Scientist: The target is an HTH domain-containing protein from Bacillota, possibly just one domain of it: MTKKFFSEQQQAQLKLNPYVKTVSAKAITYTDEFKEFFIDEYDKGKYPSEIFLDAGFDIEALGPARIRRASNRWRTAYKEHGLTGLEDARKHTSGRPLERELSIEEKY

The starting nanobody, numbered sequentially along its chain, is: QVQLVESGGGLVQPGGRLRLSCAASGFVDDISLVQWYRQSPGTERELVAAIFYRLDRTDYGDSVKGRFTISRDNAKTTVYLEMNSLKPEDTATYYCSAIINSQLYWGRGTQVTVSS

Folding the sequences together gives this model.
């Protein structure tokens, strides 16, 4: 992203996405449900760009830098705290395979 | 390969109704999202309605809320747009798009014309 502002039209379209919590010209926040969805799909080997696309995001509008930052933030939080900040721990009692994390860096 | 085919467009009087269909053909494995867009000459494409498969949730643009309904066939890969109380302002080419197998597909569009 060069200077990544969302146009008014982009903001209106993002507000219709149920995975979006808030959006402004400069910033977007996501529901906890999307963060959980992201981690589950990432663990299956999907690239961050594919996960955002599956959730209905215009990945060109978000841009690779914004997607990469969100991915890194949620993956780090998951590694450090498990599902405490994202999802019920019943599903994730142990860490994920290291090799899947290496795969994700090839796409963003 | 997957193809999307829209149908059900046509000419209708103000206050009338139409039902558009978007059928996915080919081998469809995983549908995440289906959307209807519309575009009139000289304007930008406008999101009309969306159905999110994982959430089982529908959403609508403000201009069509209460008049249009998006739905899907229980057993098949067909999505409908029921359009009621049609206005001349709804005149546009209507496009179906879908995220299938983590790829975006577009139909070629179907014309809807609302004229007295």
């Amino acid at each position: 992203m060069t200077k990544k502002f969302f146009s008014e039209q982009q903001q209106a379209q993002l507000k219709l996405n149920p995975y979006v919590k808030t959006v402004s010209a400069k910033a977007i926040t996501y529901t906890d449900e999307f963060k959980e969805f992201f981690i589950d799909e990432y663990d299956k080997g999907k690239y961050p760009s594919e996960i955002f696309l599956d959730a209905g995001f215009d990945i060109e509008a978000l841009g690779p830098a914004r997607i990469r930052r969100a991915s890194n933030r949620w993956r780090t939080a998951y590694k450090e705290h498990g599902l405490t900040g994202l999802e019920d721990a019943r599903k994730h009692t142990s860490g994920r395979p290291l090799e899947r994390e290496l795969s994700i860096e090839e796409k963003y | 390969q997957v193809q999307l085919v829209e149908s059900g467009g046509g000419l209708v009087q103000p206050g009338g109704r139409l039902r558009l269909s978007c059928a996915a053909s080919g081998f469809v494995d995983d549908i995440s999202l289906v959307q209807w867009y519309r575009q009139s000459p000289g304007t930008e494409r406008e999101l009309v309605a969306a159905i999110f498969y994982r959430l089982d949730r529908t959403d609508y643009g403000d201009s069509v809320k209460g008049r249009f309904t998006i739905s899907r066939d229980n057993a098949k890969t067909t999505v409908y747009l029921e359009m009621n109380s049609l206005k001349p302002e709804d005149t546009a080419t209507y496009y179906c798009s879908a995220i299938i197998n983590s790829q975006l597909y577009w139909g070629r569009g179907t014309q809807v014309t609302v004229s007295s």

Where do they meet?

Colleague: On target helices and loops that offer hydrophobic Leu16, Pro18, Tyr19, Phe37 and Leu53, alongside charged Lys46, Glu50 and Asp54. The nanobody uses all three CDR loops and some framework. Every structure and outcome here is a computed prediction, with nothing measured experimentally.

Scientist: What does S32R/L55Q do?

Colleague: It is strongly disfavored by the calculation. Originally, the binder's Ser32 in CDR1 rests against target Asp54, and its Leu55 in CDR2 against target Pro18 and Tyr19. The mutant has no reliable pose. Arginine may crowd its site, or glutamine may be too polar for those rings.

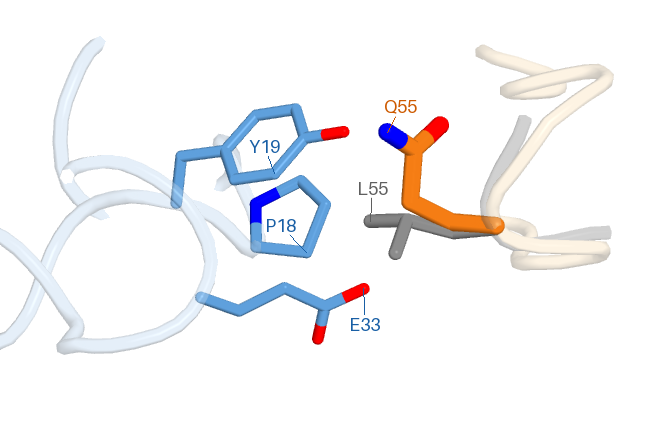
L55Q laid onto the earlier pose near target Pro18, Tyr19 and Glu33, with the old side chain gray, the new one orange and target residues blue. These views use one predicted model apiece and draw its polar contacts as dashes; the text counts only contacts that most of the models share.

Scientist: And S32D alone?

Colleague: A large predicted loss, with no dependable placement. It would put a carboxylate beside the target's Asp54, so charge repulsion is a plausible cause.

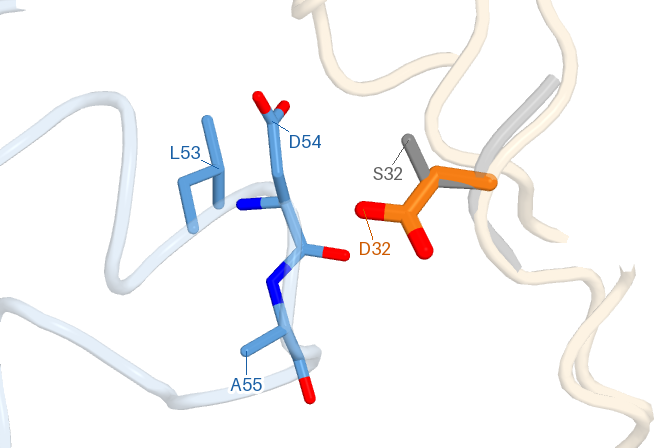
S32D laid onto the earlier pose, with target Leu53, Asp54 and Ala55.

Scientist: What about D59W in CDR2?

Colleague: The calculation heavily disfavors it. The binder's Asp59 only grazes target Leu16 and Pro18, and with tryptophan the pose becomes uncertain. Despite those hydrophobic neighbors, there may be no room for an indole.

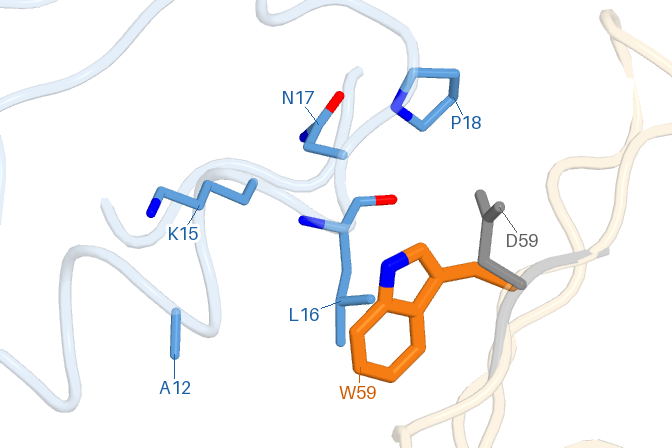
D59W laid onto the earlier pose, with target Ala12, Lys15, Leu16, Asn17 and Pro18.

Scientist: How does S32L/S102R fare?

Colleague: It brings a large predicted loss. The binder's Ser102 in CDR3 starts out hydrogen-bonded to target Lys46 and Asp54, and lies against Glu50. The mutant docks differently, its Leu32 on target Leu53 and its Arg102 in a salt bridge with target Glu60. Attractive new contacts need not make up for the original arrangement.

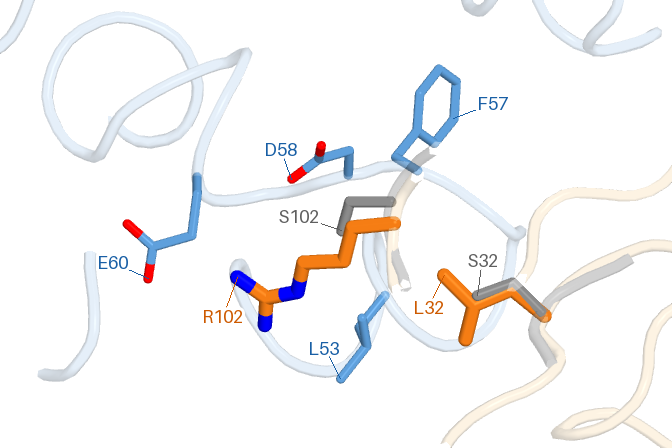
S32L/S102R, with the old binder laid onto the new pose near target Leu53, Phe57, Asp58 and Glu60.

Scientist: What happens with F52Y/S102A?

Colleague: That pair is strongly disfavored, and its pose is unreliable. The binder's Phe52 in CDR2 normally covers target Asn17 and Pro18. Tyrosine adds a hydroxyl there, while alanine removes the one at binder position 102. Either could be responsible.

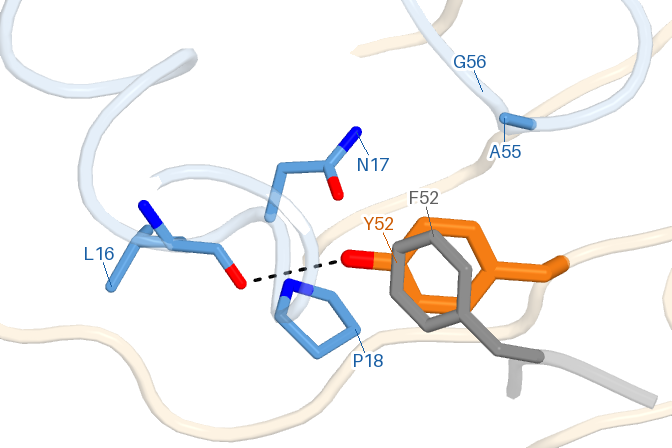
F52Y, with target Leu16, Asn17, Pro18, Ala55 and Gly56.

Scientist: And L104Q in CDR3?

Colleague: A predicted gain, so it becomes the best design so far. The binder's Leu104 has no consistent target contact, whereas glutamine brushes target Leu53. The binder's framework Leu47 also picks up target Gln13. A polar side chain may suit this edge better, though such light contacts hardly explain the gain.

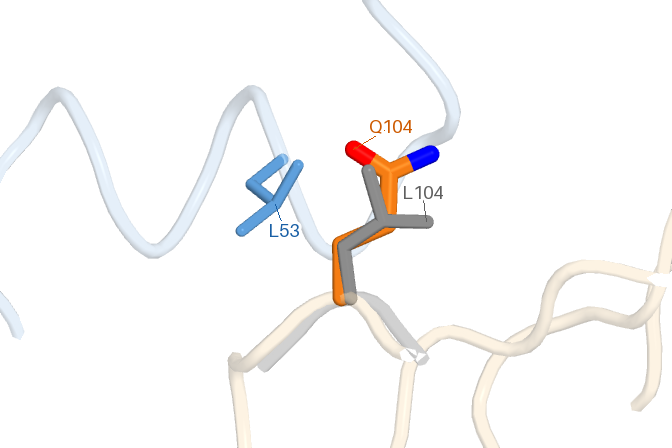
L104Q beside target Leu53.

Scientist: Keeping Gln104, what does L55P/R57D do?

Colleague: The calculation disfavors it by a wide margin. In CDR2, the binder's Leu55 and Arg57 both lean on target Pro18, and the mutant finds no convincing pose. Proline could distort the loop, and aspartate reverses a charge near target Glu33, but their effects aren't separated.

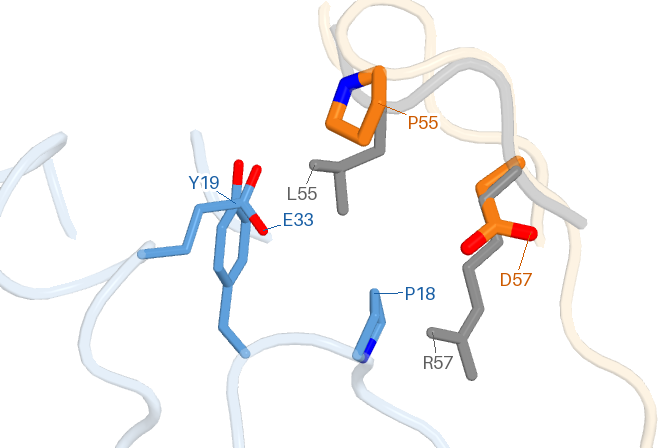
L55P/R57D laid onto the earlier pose, with target Pro18, Tyr19 and Glu33.

Scientist: What about D30S in CDR1?

Colleague: The prediction is essentially unchanged, and the mutation isn't kept. The binder's Asp30 just reaches target Lys46, while serine makes no lasting contact. That pairing of charges apparently contributes little.

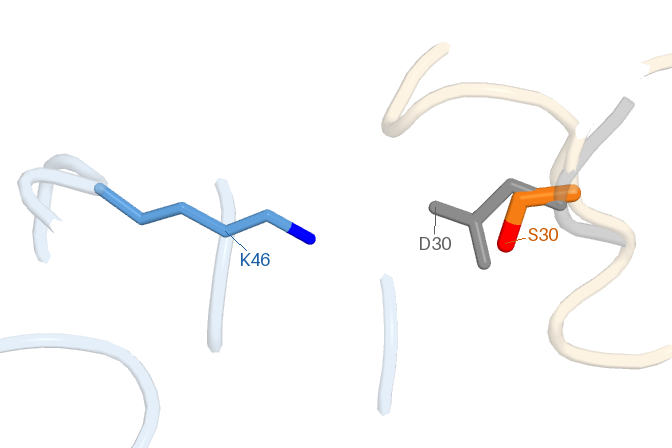
D30S near target Lys46.

Scientist: And S102R by itself?

Colleague: It gives a large predicted loss and no trustworthy pose. Arginine might seem suited to target Glu50 and Asp54, but target Lys46 is there too. The binder's small serine can hydrogen-bond to both lysine and aspartate, whereas a long cation probably crowds the site and repels the lysine.

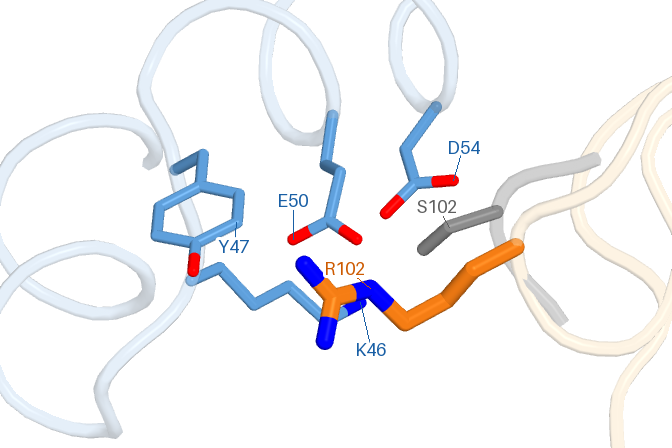
S102R laid onto the earlier pose, with target Lys46, Tyr47, Glu50 and Asp54.

Scientist: How about I99F in CDR3?

Colleague: Sharply disfavored. The binder's Ile99 makes a hydrophobic contact with target Leu53, yet phenylalanine leaves the docking uncertain. Both are nonpolar, so the ring's size or shape is the likelier problem.

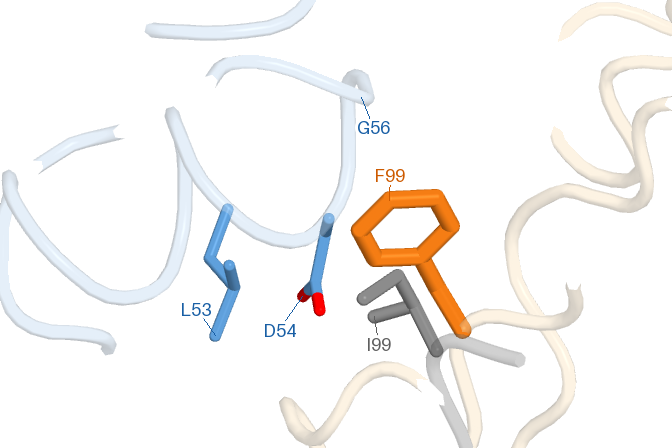
I99F, with target Leu53, Asp54 and Gly56.

Scientist: What comes of R54S in CDR2?

Colleague: A predicted loss, though a less severe one. The binder's Arg54 lies against target Phe37, while serine only skims Phe37 and Tyr19. The binder's Arg57 gains a salt bridge to target Glu33, but its Arg45 loses a backbone hydrogen bond to target Gln9, and its Leu47 leaves target Gln13. Arginine's reach to the aromatic ring may help seat the whole nanobody.

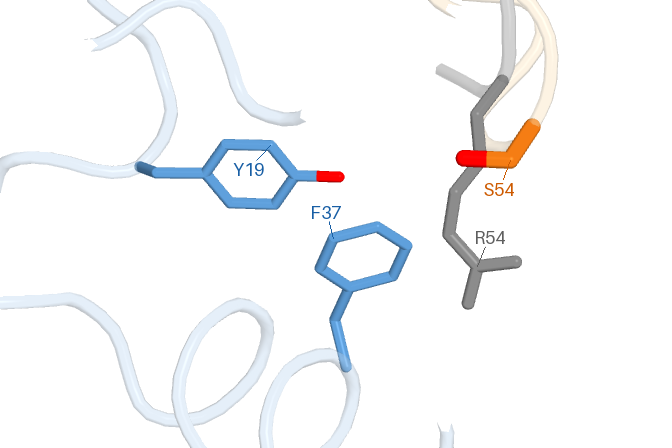
R54S, with target Tyr19 and Phe37.

Scientist: And D30N/S102K?

Colleague: The calculation strongly disfavors it and yields no reliable pose. The binder's Asp30 has only its faint contact with target Lys46 to lose. I suspect Lys102 more, since it replaces the hydrogen-bonding serine with another long cation, but it isn't tested alone.

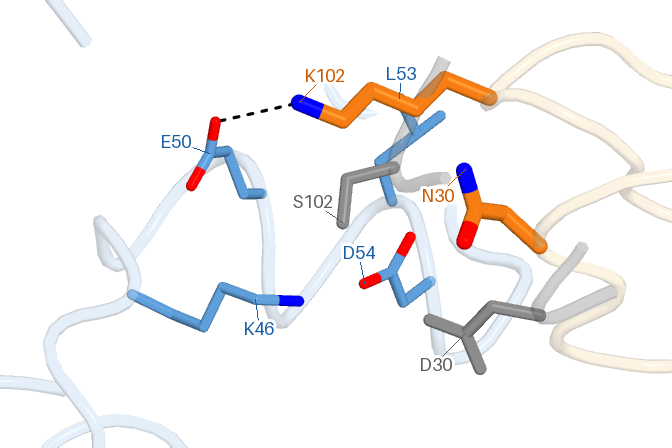
D30N/S102K, with target Lys46, Glu50, Leu53 and Asp54.

Scientist: What does L33V/I99P give?

Colleague: It is favored, and becomes the best design so far. In CDR1, the binder's Leu33 rests on target Gly56, whereas valine lightly touches target Asp54, Ala55 and Gly56. The binder's Pro99 keeps target Leu53 and adds Asp54.

The binder's Ser32 trades packing on target Asp54 for a hydrogen bond to its backbone, and the binder's Gln35 bonds to the target's Gly56 backbone. The binder's Ser102 does lose its bond to target Lys46. Smaller side chains may let the loops settle closer, though neither mutation can be credited alone.

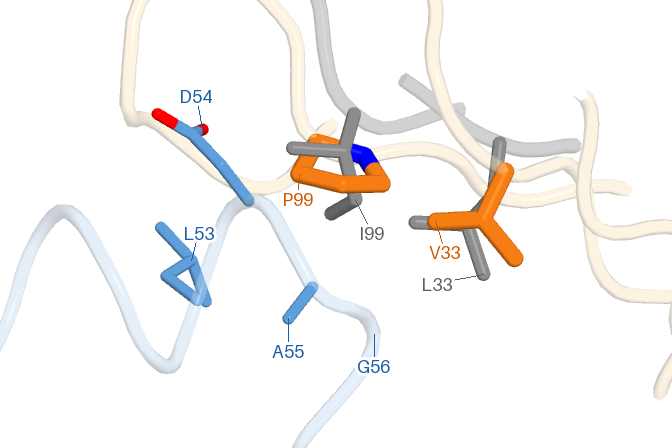
L33V/I99P, with target Leu53, Asp54, Ala55 and Gly56.

Scientist: With those carried forward, what about S32T?

Colleague: The calculation is about indifferent, so serine stays. Threonine makes the same hydrogen bond to the target's Asp54 backbone, suggesting that either small hydroxyl side chain serves.

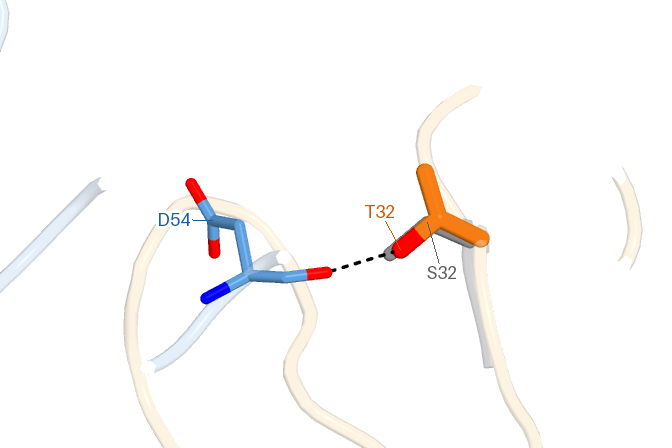
S32T beside target Asp54.

Scientist: And L55Y/S102N?

Colleague: A large predicted loss, without a credible pose. The binder's Leu55 sits on target Pro18 and Tyr19, and its Ser102 touches target Glu50 and hydrogen-bonds to Asp54. Both replacements are bulkier, and either might spoil the fit.

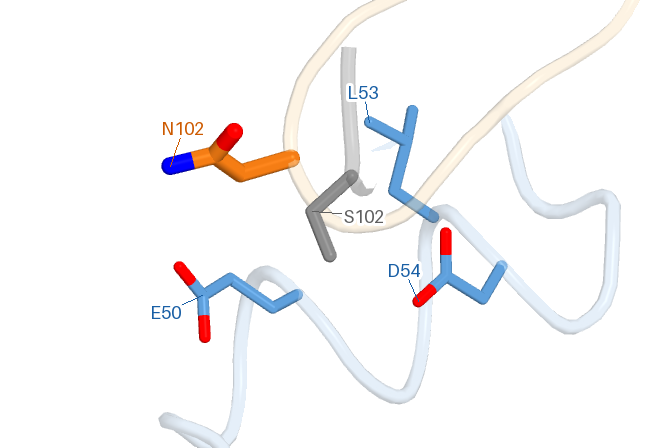
S102N laid onto the earlier pose, with target Glu50, Leu53 and Asp54.

Scientist: How does P99V turn out?

Colleague: The calculation favors it, and it is kept. Valine retains target Leu53 but gives up proline's contact with Asp54. The binder's Ser32 now packs against target Asp54 and hydrogen-bonds to its side chain instead of its backbone. The binder's Val33 settles on target Gly56, while its Ser102 loses a backbone bond to target Asp54. Valine may offer compact hydrophobic contact without constraining the loop as proline does.

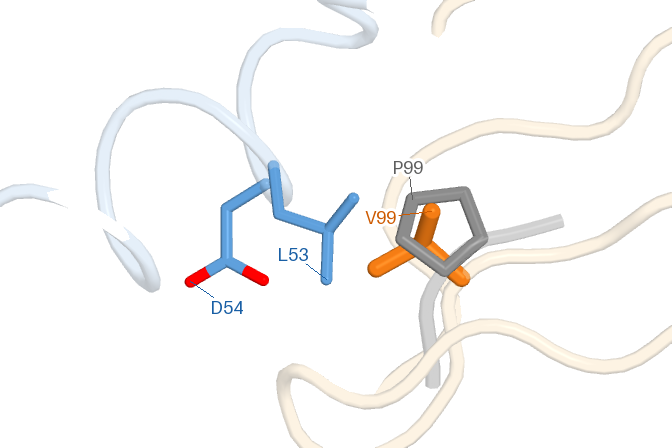
P99V, with target Leu53 and Asp54.

Scientist: Which design is best overall?

Colleague: The one carrying L33V/I99V/L104Q, a large predicted gain over the start, with a confidently modelled interface: QVQLVESGGGLVQPGGRLRLSCAASGFVDDISVVQWYRQSPGTERELVAAIFYRLDRTDYGDSVKGRFTISRDNAKTTVYLEMNSLKPEDTATYYCSAVINSQQYWGRGTQVTVSS

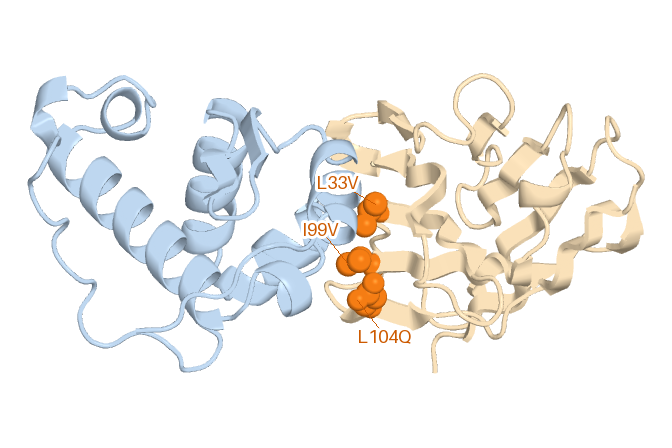
The final complex, target pale blue and binder pale orange, with side chains that differ from the start as orange spheres.

Scientist: So what does this target want from a binder?

Colleague: Around the target's Leu53 to Gly56, the predictions favor compact side chains: valine at binder positions 33 and 99, and serine or threonine at 32. They also favor the binder's Gln104 against target Leu53, and its Ser102, which in the final model bonds to both target Lys46 and Asp54. The binder's Gln35 adds a bond to the target's Gly56 backbone.

Elsewhere, they favor keeping the binder's long Arg54 on target Phe37. Its hydrophobic Phe52 and Leu55 cover the target's Pro18 loop, although neither is changed alone. The binder's Leu47 and Asp59 meet target Leu16, and its Arg45 makes backbone hydrogen bonds with target Gln9 and Gln13.

On the binder, the predictions argue against aspartate at 32, serine at 54, arginine at 102, and large aromatics at 59 or 99.